User: What is the target, and where does the binder sit on it?

Reply: The target is MlaB, a STAS-domain component of the Mla ABC-type transporter, from Streptomyces. A 66-residue minibinder lies against a mostly helical surface of it. The structures are models, and every effect on binding described here is calculated rather than measured.

User: Here is the target: MPQGSPSPVNRPNENRSPLTVTVLAGVQGGEDILLLSGRLDVLTMHTLRDYVWYCLSRNQRRIRLDMAGISQCESGALHGVAGLQEGLSAAGGYLRITSASESVREARNAVRLPRDFLG

And here is the starting binder: MSETDKAEIEVLIAFYRHFFEYADNPGEFREILREIKGASAEEVKEAFDEVYEEVVLERARRRRRR

Co-folded model of the target and the binder:
Amino acid sequence: MPQGSPSPVNRPNENRSPLTVTVLAGVQGGEDILLLSGRLDVLTMHTLRDYVWYCLSRNQRRIRLDMAGISQCESGALHGVAGLQEGLSAAGGYLRITSASESVREARNAVRLPRDFLG
Amino acid sequence: MSETDKAEIEVLIAFYRHFFEYADNPGEFREILREIKGASAEEVKEAFDEVYEEVVLERARRRRRR
């Protein structure tokens, strides 16, 4: 693998990261799907970022984000998701949210985000 | 610099910009941007991660513990 392999660049926090990310890697020319489950907050957001970086290290810039499994969502963490969305768009790809739990929809309403954030 | 490195840096910068704006600390973000001029994607990640943990994660831990 070239540089950029996933690695623990942050302090481990006693195995208390409740966010699980599953990568369904796409075929060449397709998209990766990141399936999220658990709690999304500013304490767990770096885990999502690291999986997006892993996609980029494999030259994948088209990412579908499935948030239906997010049972708890802190509204502040959605700024991180919006940043990933903007960054991938600037890099010629995209991050598209294909499903959102009730918790995600409620958190989205509490912050200022683009109208097409969930679309 | 490779295309992959450019993409990684763009994603990192956009990611952290949104967090530093949310944390009401845009000046720190701009200072880090100046310090990393010409840096590799890994150097950019390390610079922002250190400050992110100090500023953003510490605030989140205080809110969530209570």
């Amino acid at each position: 693998m070239p540089q950029g392999s996933p690695s623990p660049v942050n302090r481990p926090n006693e195995n208390r990261s409740p966010l699980t990310v599953t990568v369904l890697a796409g075929v060449q020319g397709g998209e990766d799907i990141l399936l999220l489950s658990g709690r999304l907050d500013v304490l767990t957001m770096h885990t999502l970022r690291d999986y997006v970086w892993y996609c980029l290290s494999r030259n994948q810039r088209r990412i579908r984000l499935d948030m239906a499994g997010i049972s708890q969502c802190e509204s502040g963490a959605l700024h991180g998701v919006a940043g990933l969305q903007e960054g991938l768009s600037a890099a010629g790809g995209y991050l598209r949210i294909t499903s959102a739990s009730e918790s995600v929809r409620e958190a989205r309403n509490a912050v200022r985000l683009p109208r097409d954030f969930l679309g | 610099m490779s295309e992959t490195d450019k993409a990684e840096i763009e994603v990192l910068i956009a990611f952290y910009r949104h967090f530093f704006e949310y944390a009401d600390n845009p000046g720190e973000f701009r200072e880090i941007l100046r310090e990393i001029k010409g840096a590799s994607a890994e150097e950019v990640k390390e610079a922002f991660d250190e400050v992110y943990e100090e500023v953003v994660l510490e605030r989140a831990r205080r809110r969530r513990r209570r």

How do they meet?

Reply: Binder helix 1 runs between the target's helical stretch containing M45, R49 and W53 and the one containing G80, G83 and E86. Binder helix 3 adds contacts around target V42, R49 and W53. Swaps are always in the binder, and each mutant is compared with the parent, the best design so far.

User: What does E10Q+K45E do?

Reply: Computed binding goes down sharply. Binder E10 lay against target A90 and hydrogen-bonded to the A91 backbone, while binder K45 rested on target W53, near the like-charged R49. The mutant cannot be placed reliably on the target, so there are no new contacts to interpret, and neither swap can be singled out.

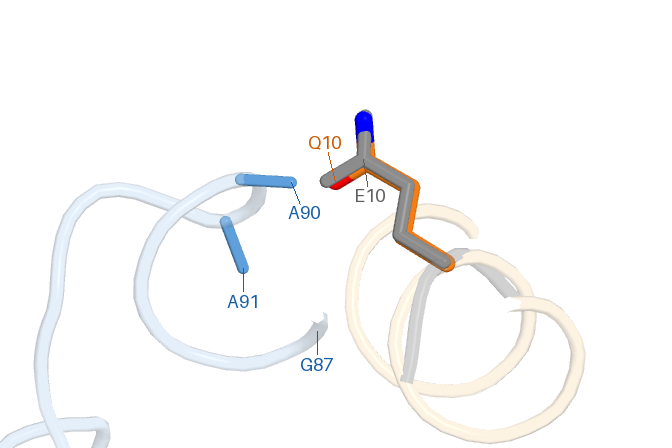
E10Q near target G87, A90 and A91, with the old side chain gray, the new one orange and target residues blue. Dashes in these pictures mark polar contacts in a single prediction; some don't hold up in repeat predictions, and the text doesn't count them.

User: And E3D+E8L?

Reply: Computed binding goes up, and this becomes the parent. Both swaps are in helix 1. D3 keeps a backbone hydrogen bond to target R61. L8 gives up glutamate's hydrogen bond to target W53 but still packs against W53 and L56. Leucine plausibly suits that greasy patch better than a charge, though the swaps share the credit.

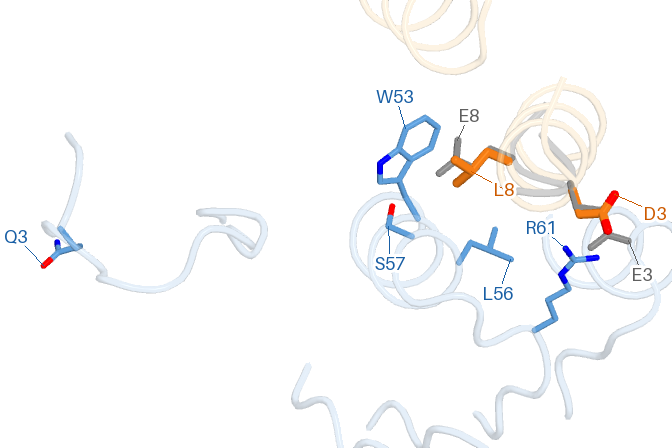
E3D+E8L with target W53, L56, S57 and R61.

User: How about D3S+A23F?

Reply: Computed binding holds steady, so the parent stays. Serine preserves the backbone bond to target R61. F23 reaches target V42, where alanine had no lasting contact, but the pair brings no net benefit.

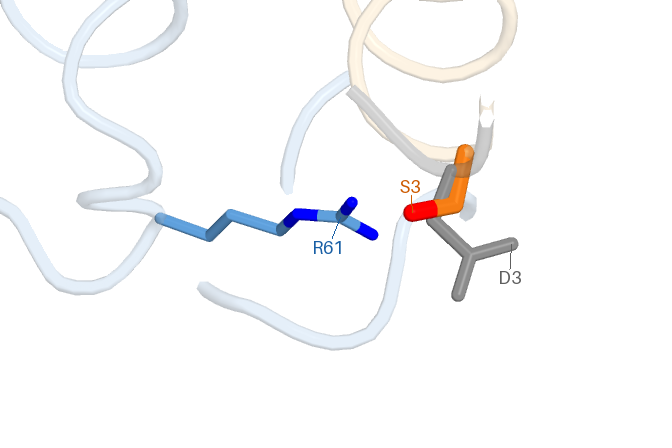
D3S beside target R61.

User: What happens with F15Y?

Reply: Computed binding goes up a great deal, making this the new parent. The ring, midway along helix 1, keeps its place against target M45, R49, G80 and L84, and now also touches and hydrogen-bonds to H46. The likely reason is that the hydroxyl finds a polar partner without sacrificing packing. Nearby, binder F19 gains contact with target V42 and A77.

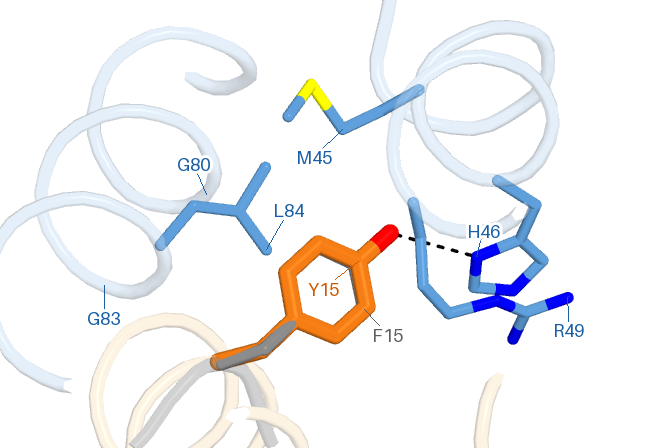
F15Y among target M45, H46, R49, G80 and L84.

User: Next door, Y16F?

Reply: Computed binding goes down. Binder Y16 hydrogen-bonded to target R49, whereas phenylalanine, lacking the hydroxyl, leans on target H46. That packing apparently cannot replace the polar link.

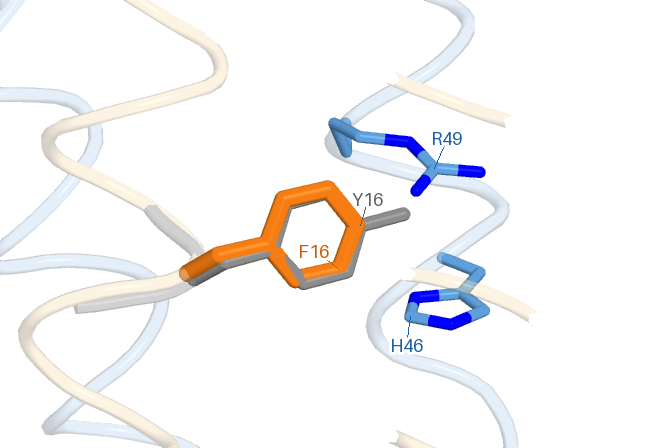
Y16F with target H46 and R49.

User: What about R17N?

Reply: There is a large drop in computed binding. Binder R17 formed a salt bridge with target E86, and the shorter, neutral asparagine makes no persistent contact. The bond between binder Y15 and target H46 also disappears, so the damage may extend beyond the charge pair.

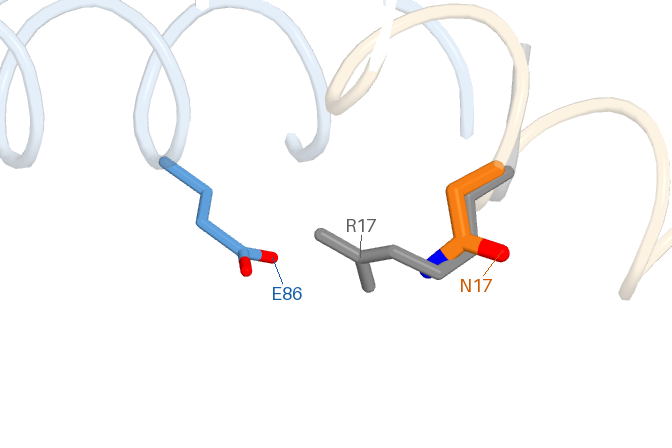
R17N beside target E86.

User: And F19L+D49N?

Reply: Computed binding is about level, and the parent is kept. Binder F19 covered target V42, M45, A77 and G80, while leucine touches only G80. In helix 3, binder D49 had a salt bridge to target R49 and a hydrogen bond to H46, which asparagine trades for a hydrogen bond to R49. Together, these losses seem tolerable.

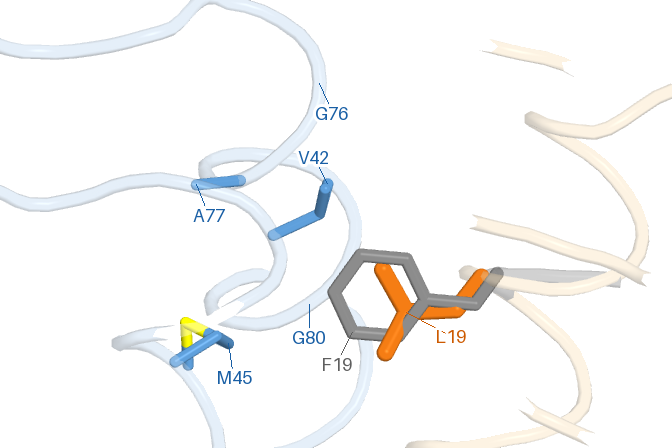
F19L near target V42, M45, A77 and G80.

User: What comes of A7F?

Reply: It sends computed binding down. Binder A7 only grazed target L56, R61 and A91. Phenylalanine presses against R61 and A91, but binder D3 loses its backbone bond to R61. The ring may crowd this end of the helix.

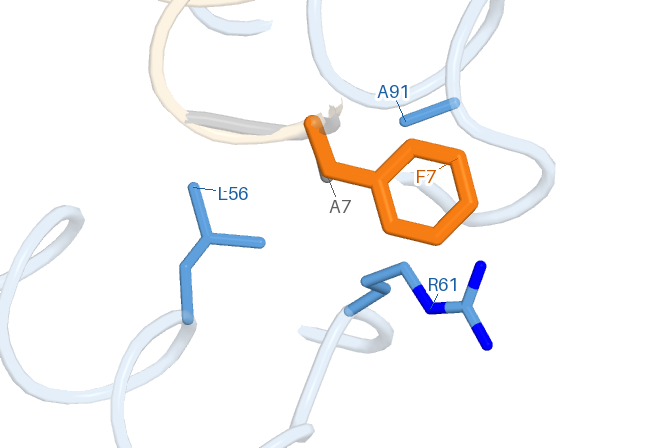
A7F with target L56, R61 and A91.

User: How does F19V fare?

Reply: Computed binding hardly moves, leaving the parent in place. Of the ring's target contacts, valine retains only M45. Binder Y52 also picks up M45 as Y15 lets go of it, so neighbors may adjust around the smaller side chain.

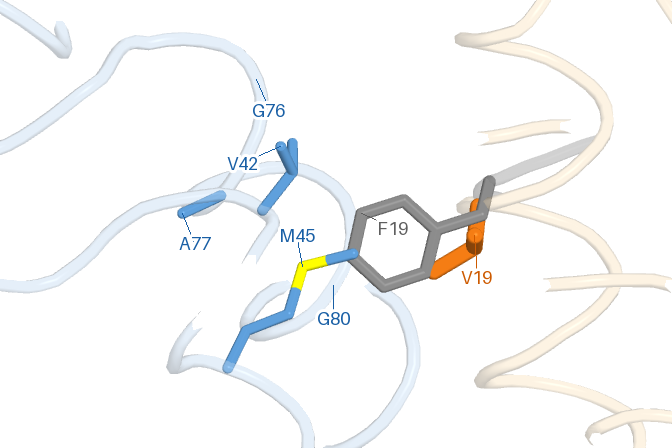
F19V near target V42, M45, A77 and G80.

User: And F19Y+Y22L?

Reply: Computed binding goes down steeply. Y19 touches only target G80, and L22 keeps target H79 but loses G76. Binder D49 also loses its bond to target H46. An ill-suited hydroxyl at 19 or poorer coverage at 22 could be responsible.

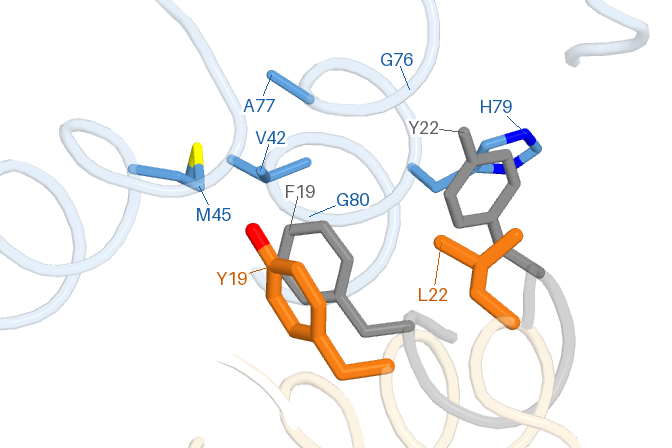
F19Y+Y22L with target V42, M45, G76, A77, H79 and G80.

User: What about F19I?

Reply: Computed binding is essentially unchanged, and the parent stands. Isoleucine holds target M45 and G80 while releasing V42 and A77. As with leucine and valine, a nonpolar side chain seems sufficient without an aromatic ring.

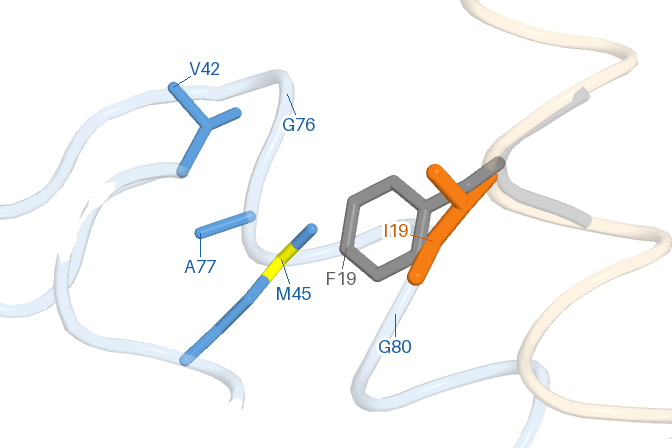
F19I near target V42, M45, A77 and G80.

User: What does T4V+V55A do?

Reply: Computed binding goes up, and both swaps pass into the parent. Early in helix 1, T4 hydrogen-bonded to target N59, whereas the similarly sized valine packs against S57 and N59. Binder position 55, in helix 3, has no regular target contact either way. Valine's fit is the visible explanation, but an indirect contribution from A55 remains possible.

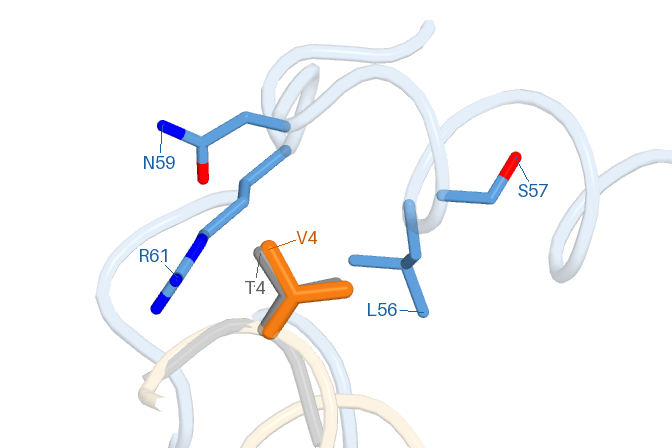
T4V with target L56, S57, N59 and R61.

User: Then V4W?

Reply: Computed binding goes down by a wide margin. Tryptophan loses valine's contacts with target S57 and N59 and merely brushes R61. Farther off, binder L12 and K45 part from target R49, suggesting that the bulky ring disturbs how the binder sits.

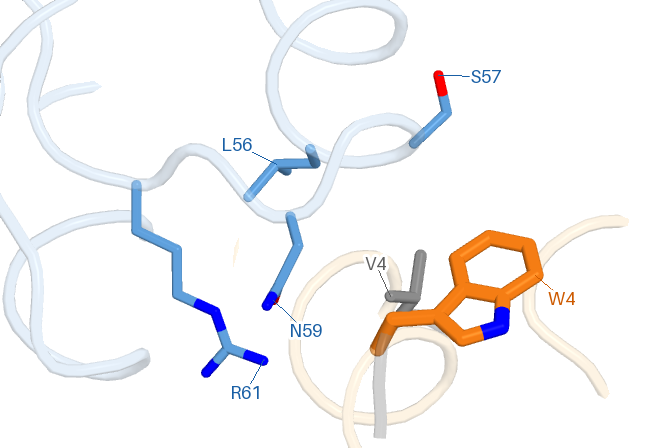
V4W with target L56, S57, N59 and R61.

User: And F19Y+Y22F?

Reply: Here computed binding goes far down. Y19 keeps target V42, M45 and G80 but loses A77, and F22 keeps target H79 but loses G76. Both mutants containing Y19 also replace Y22, so the cost could lie in adding a hydroxyl at 19, removing one at 22, or both.

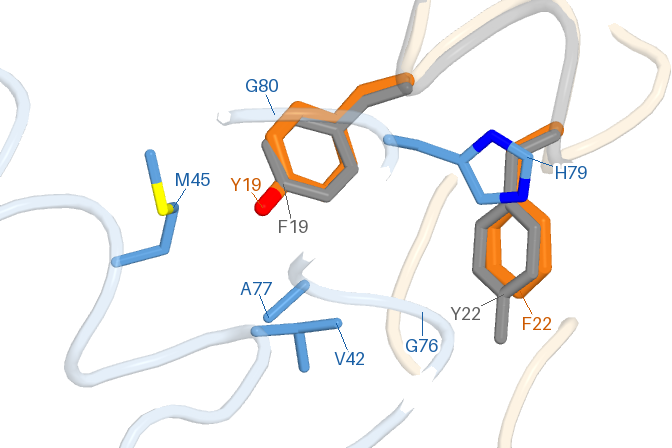
F19Y+Y22F with target V42, M45, G76, A77, H79 and G80.

User: In helix 3, what about V56L+R59Y?

Reply: Computed binding goes down heavily. Neither original residue had a stable target contact. Binder L56 now packs against target V42 and L43, and Y59 touches V42 and hydrogen-bonds to E74. Meanwhile, binder F19 loses target A77, and binder L57 loses V42. The new contacts may come at the expense of the existing fit.

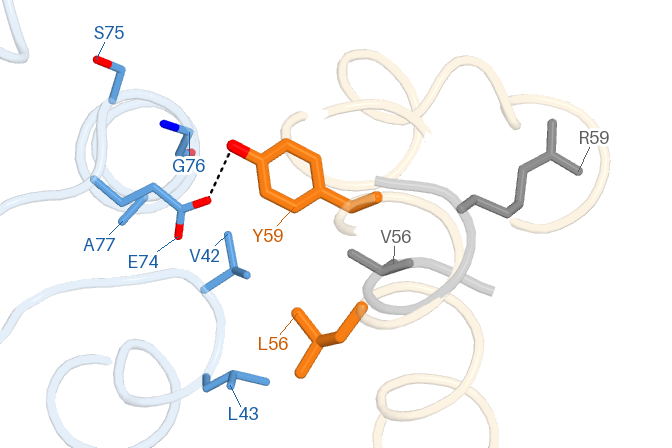
V56L+R59Y near target V42, L43 and E74, with the old binder overlaid on the new pose.

User: And R59Y alone?

Reply: Computed binding again goes down sharply, so this swap is costly even without V56L. Neither arginine nor tyrosine touches the target consistently here, so direct contacts do not explain it. Binder L12 and K45 lose target R49, hinting at an indirect shift.

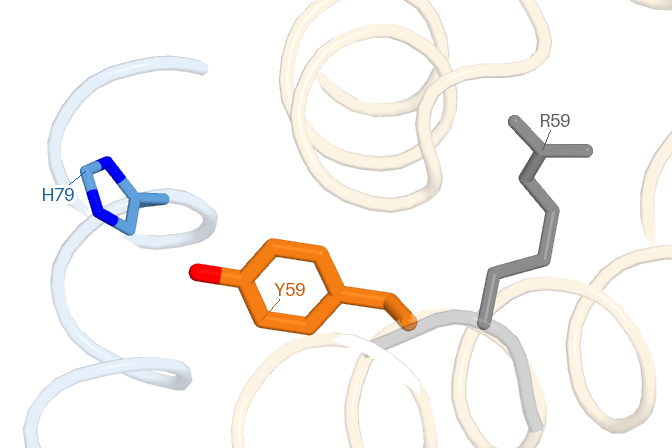
R59Y with target H79.

User: How about D3S+H18F?

Reply: Computed binding stays about the same, and neither swap is kept. S3 replaces the current parent's salt bridge to target R61 with hydrogen bonds. F18 still covers target A82 and G83, and packs against E86 where histidine hydrogen-bonded. Binder R17 loses its salt bridge to E86 as well, so that bridge alone may not account for the R17N result.

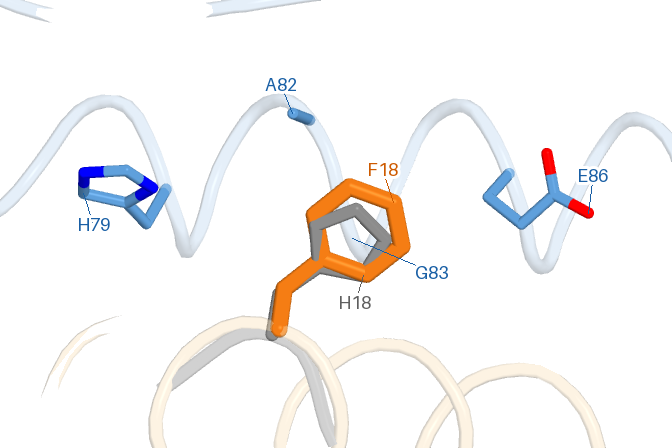
H18F with target H79, A82, G83 and E86.

User: What happens with E10R?

Reply: Computed binding shows no real change, and the parent remains. Arginine lies on target A90, as glutamate did, and also reaches A91. Beside these uncharged residues, the sign of the charge seems to matter little.

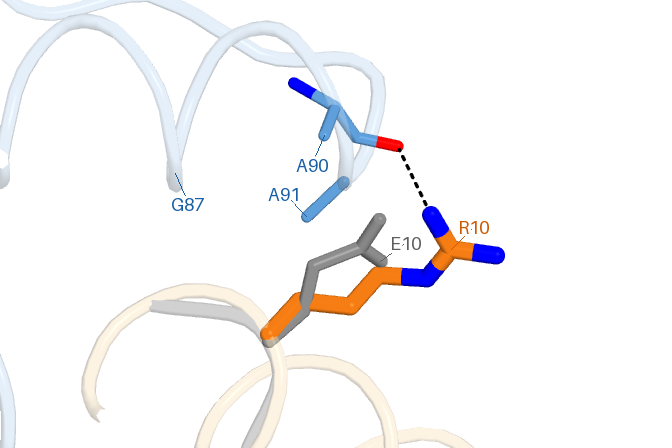
E10R near target G87, A90 and A91.

User: And L8Q+Y15F?

Reply: Computed binding goes down a long way. Q8 still packs against target W53 and L56 and adds a hydrogen bond to the W53 backbone, while F15 loses target H46 entirely. Given what F15Y did alone, the missing hydroxyl probably explains much of the fall, though a polar residue at 8 may contribute.

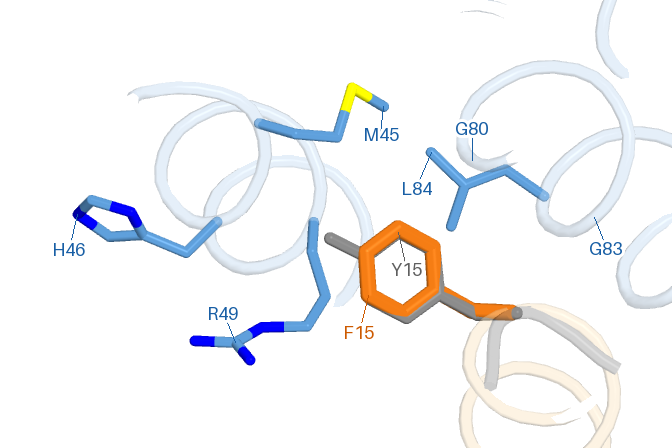
Y15F among target M45, H46, R49, G80 and L84.

User: Which design comes out best overall?

Reply: The one carrying E3D+T4V+E8L+F15Y+V55A. Its computed binding is far above that of the start, and its interface is modelled with confidence.

Its sequence is: MSDVDKALIEVLIAYYRHFFEYADNPGEFREILREIKGASAEEVKEAFDEVYEEAVLERARRRRRR

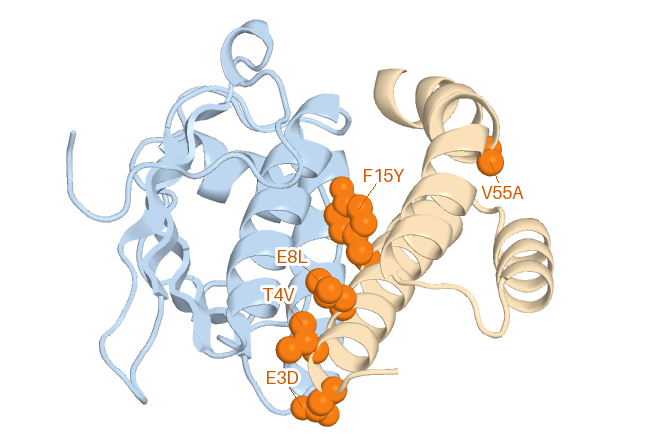
The final complex, with the target pale blue, the binder pale orange and side chains that differ from the start as orange spheres.

User: So what does this target want from a binder?

Reply: The predictions favor an interface carried mainly by helix 1. The clearest preference is tyrosine at binder position 15, combining ring packing with a hydrogen bond to target H46. They also favor keeping binder Y16 toward target R49 and binder R17 toward target E86.

On evidence from paired swaps, they favor leucine at 8 against target W53 and L56, and a compact valine at 4 against target S57 and N59. Position 19 accepts several nonpolar side chains, position 10 takes either charge, and positions 3 and 18 show some latitude.

They argue against bulky rings at binder positions 4 and 7, tyrosine at 59, and tyrosine at 19 combined with replacing Y22. Extra contacts are no guarantee of stronger predicted binding, particularly when established ones are lost along the way.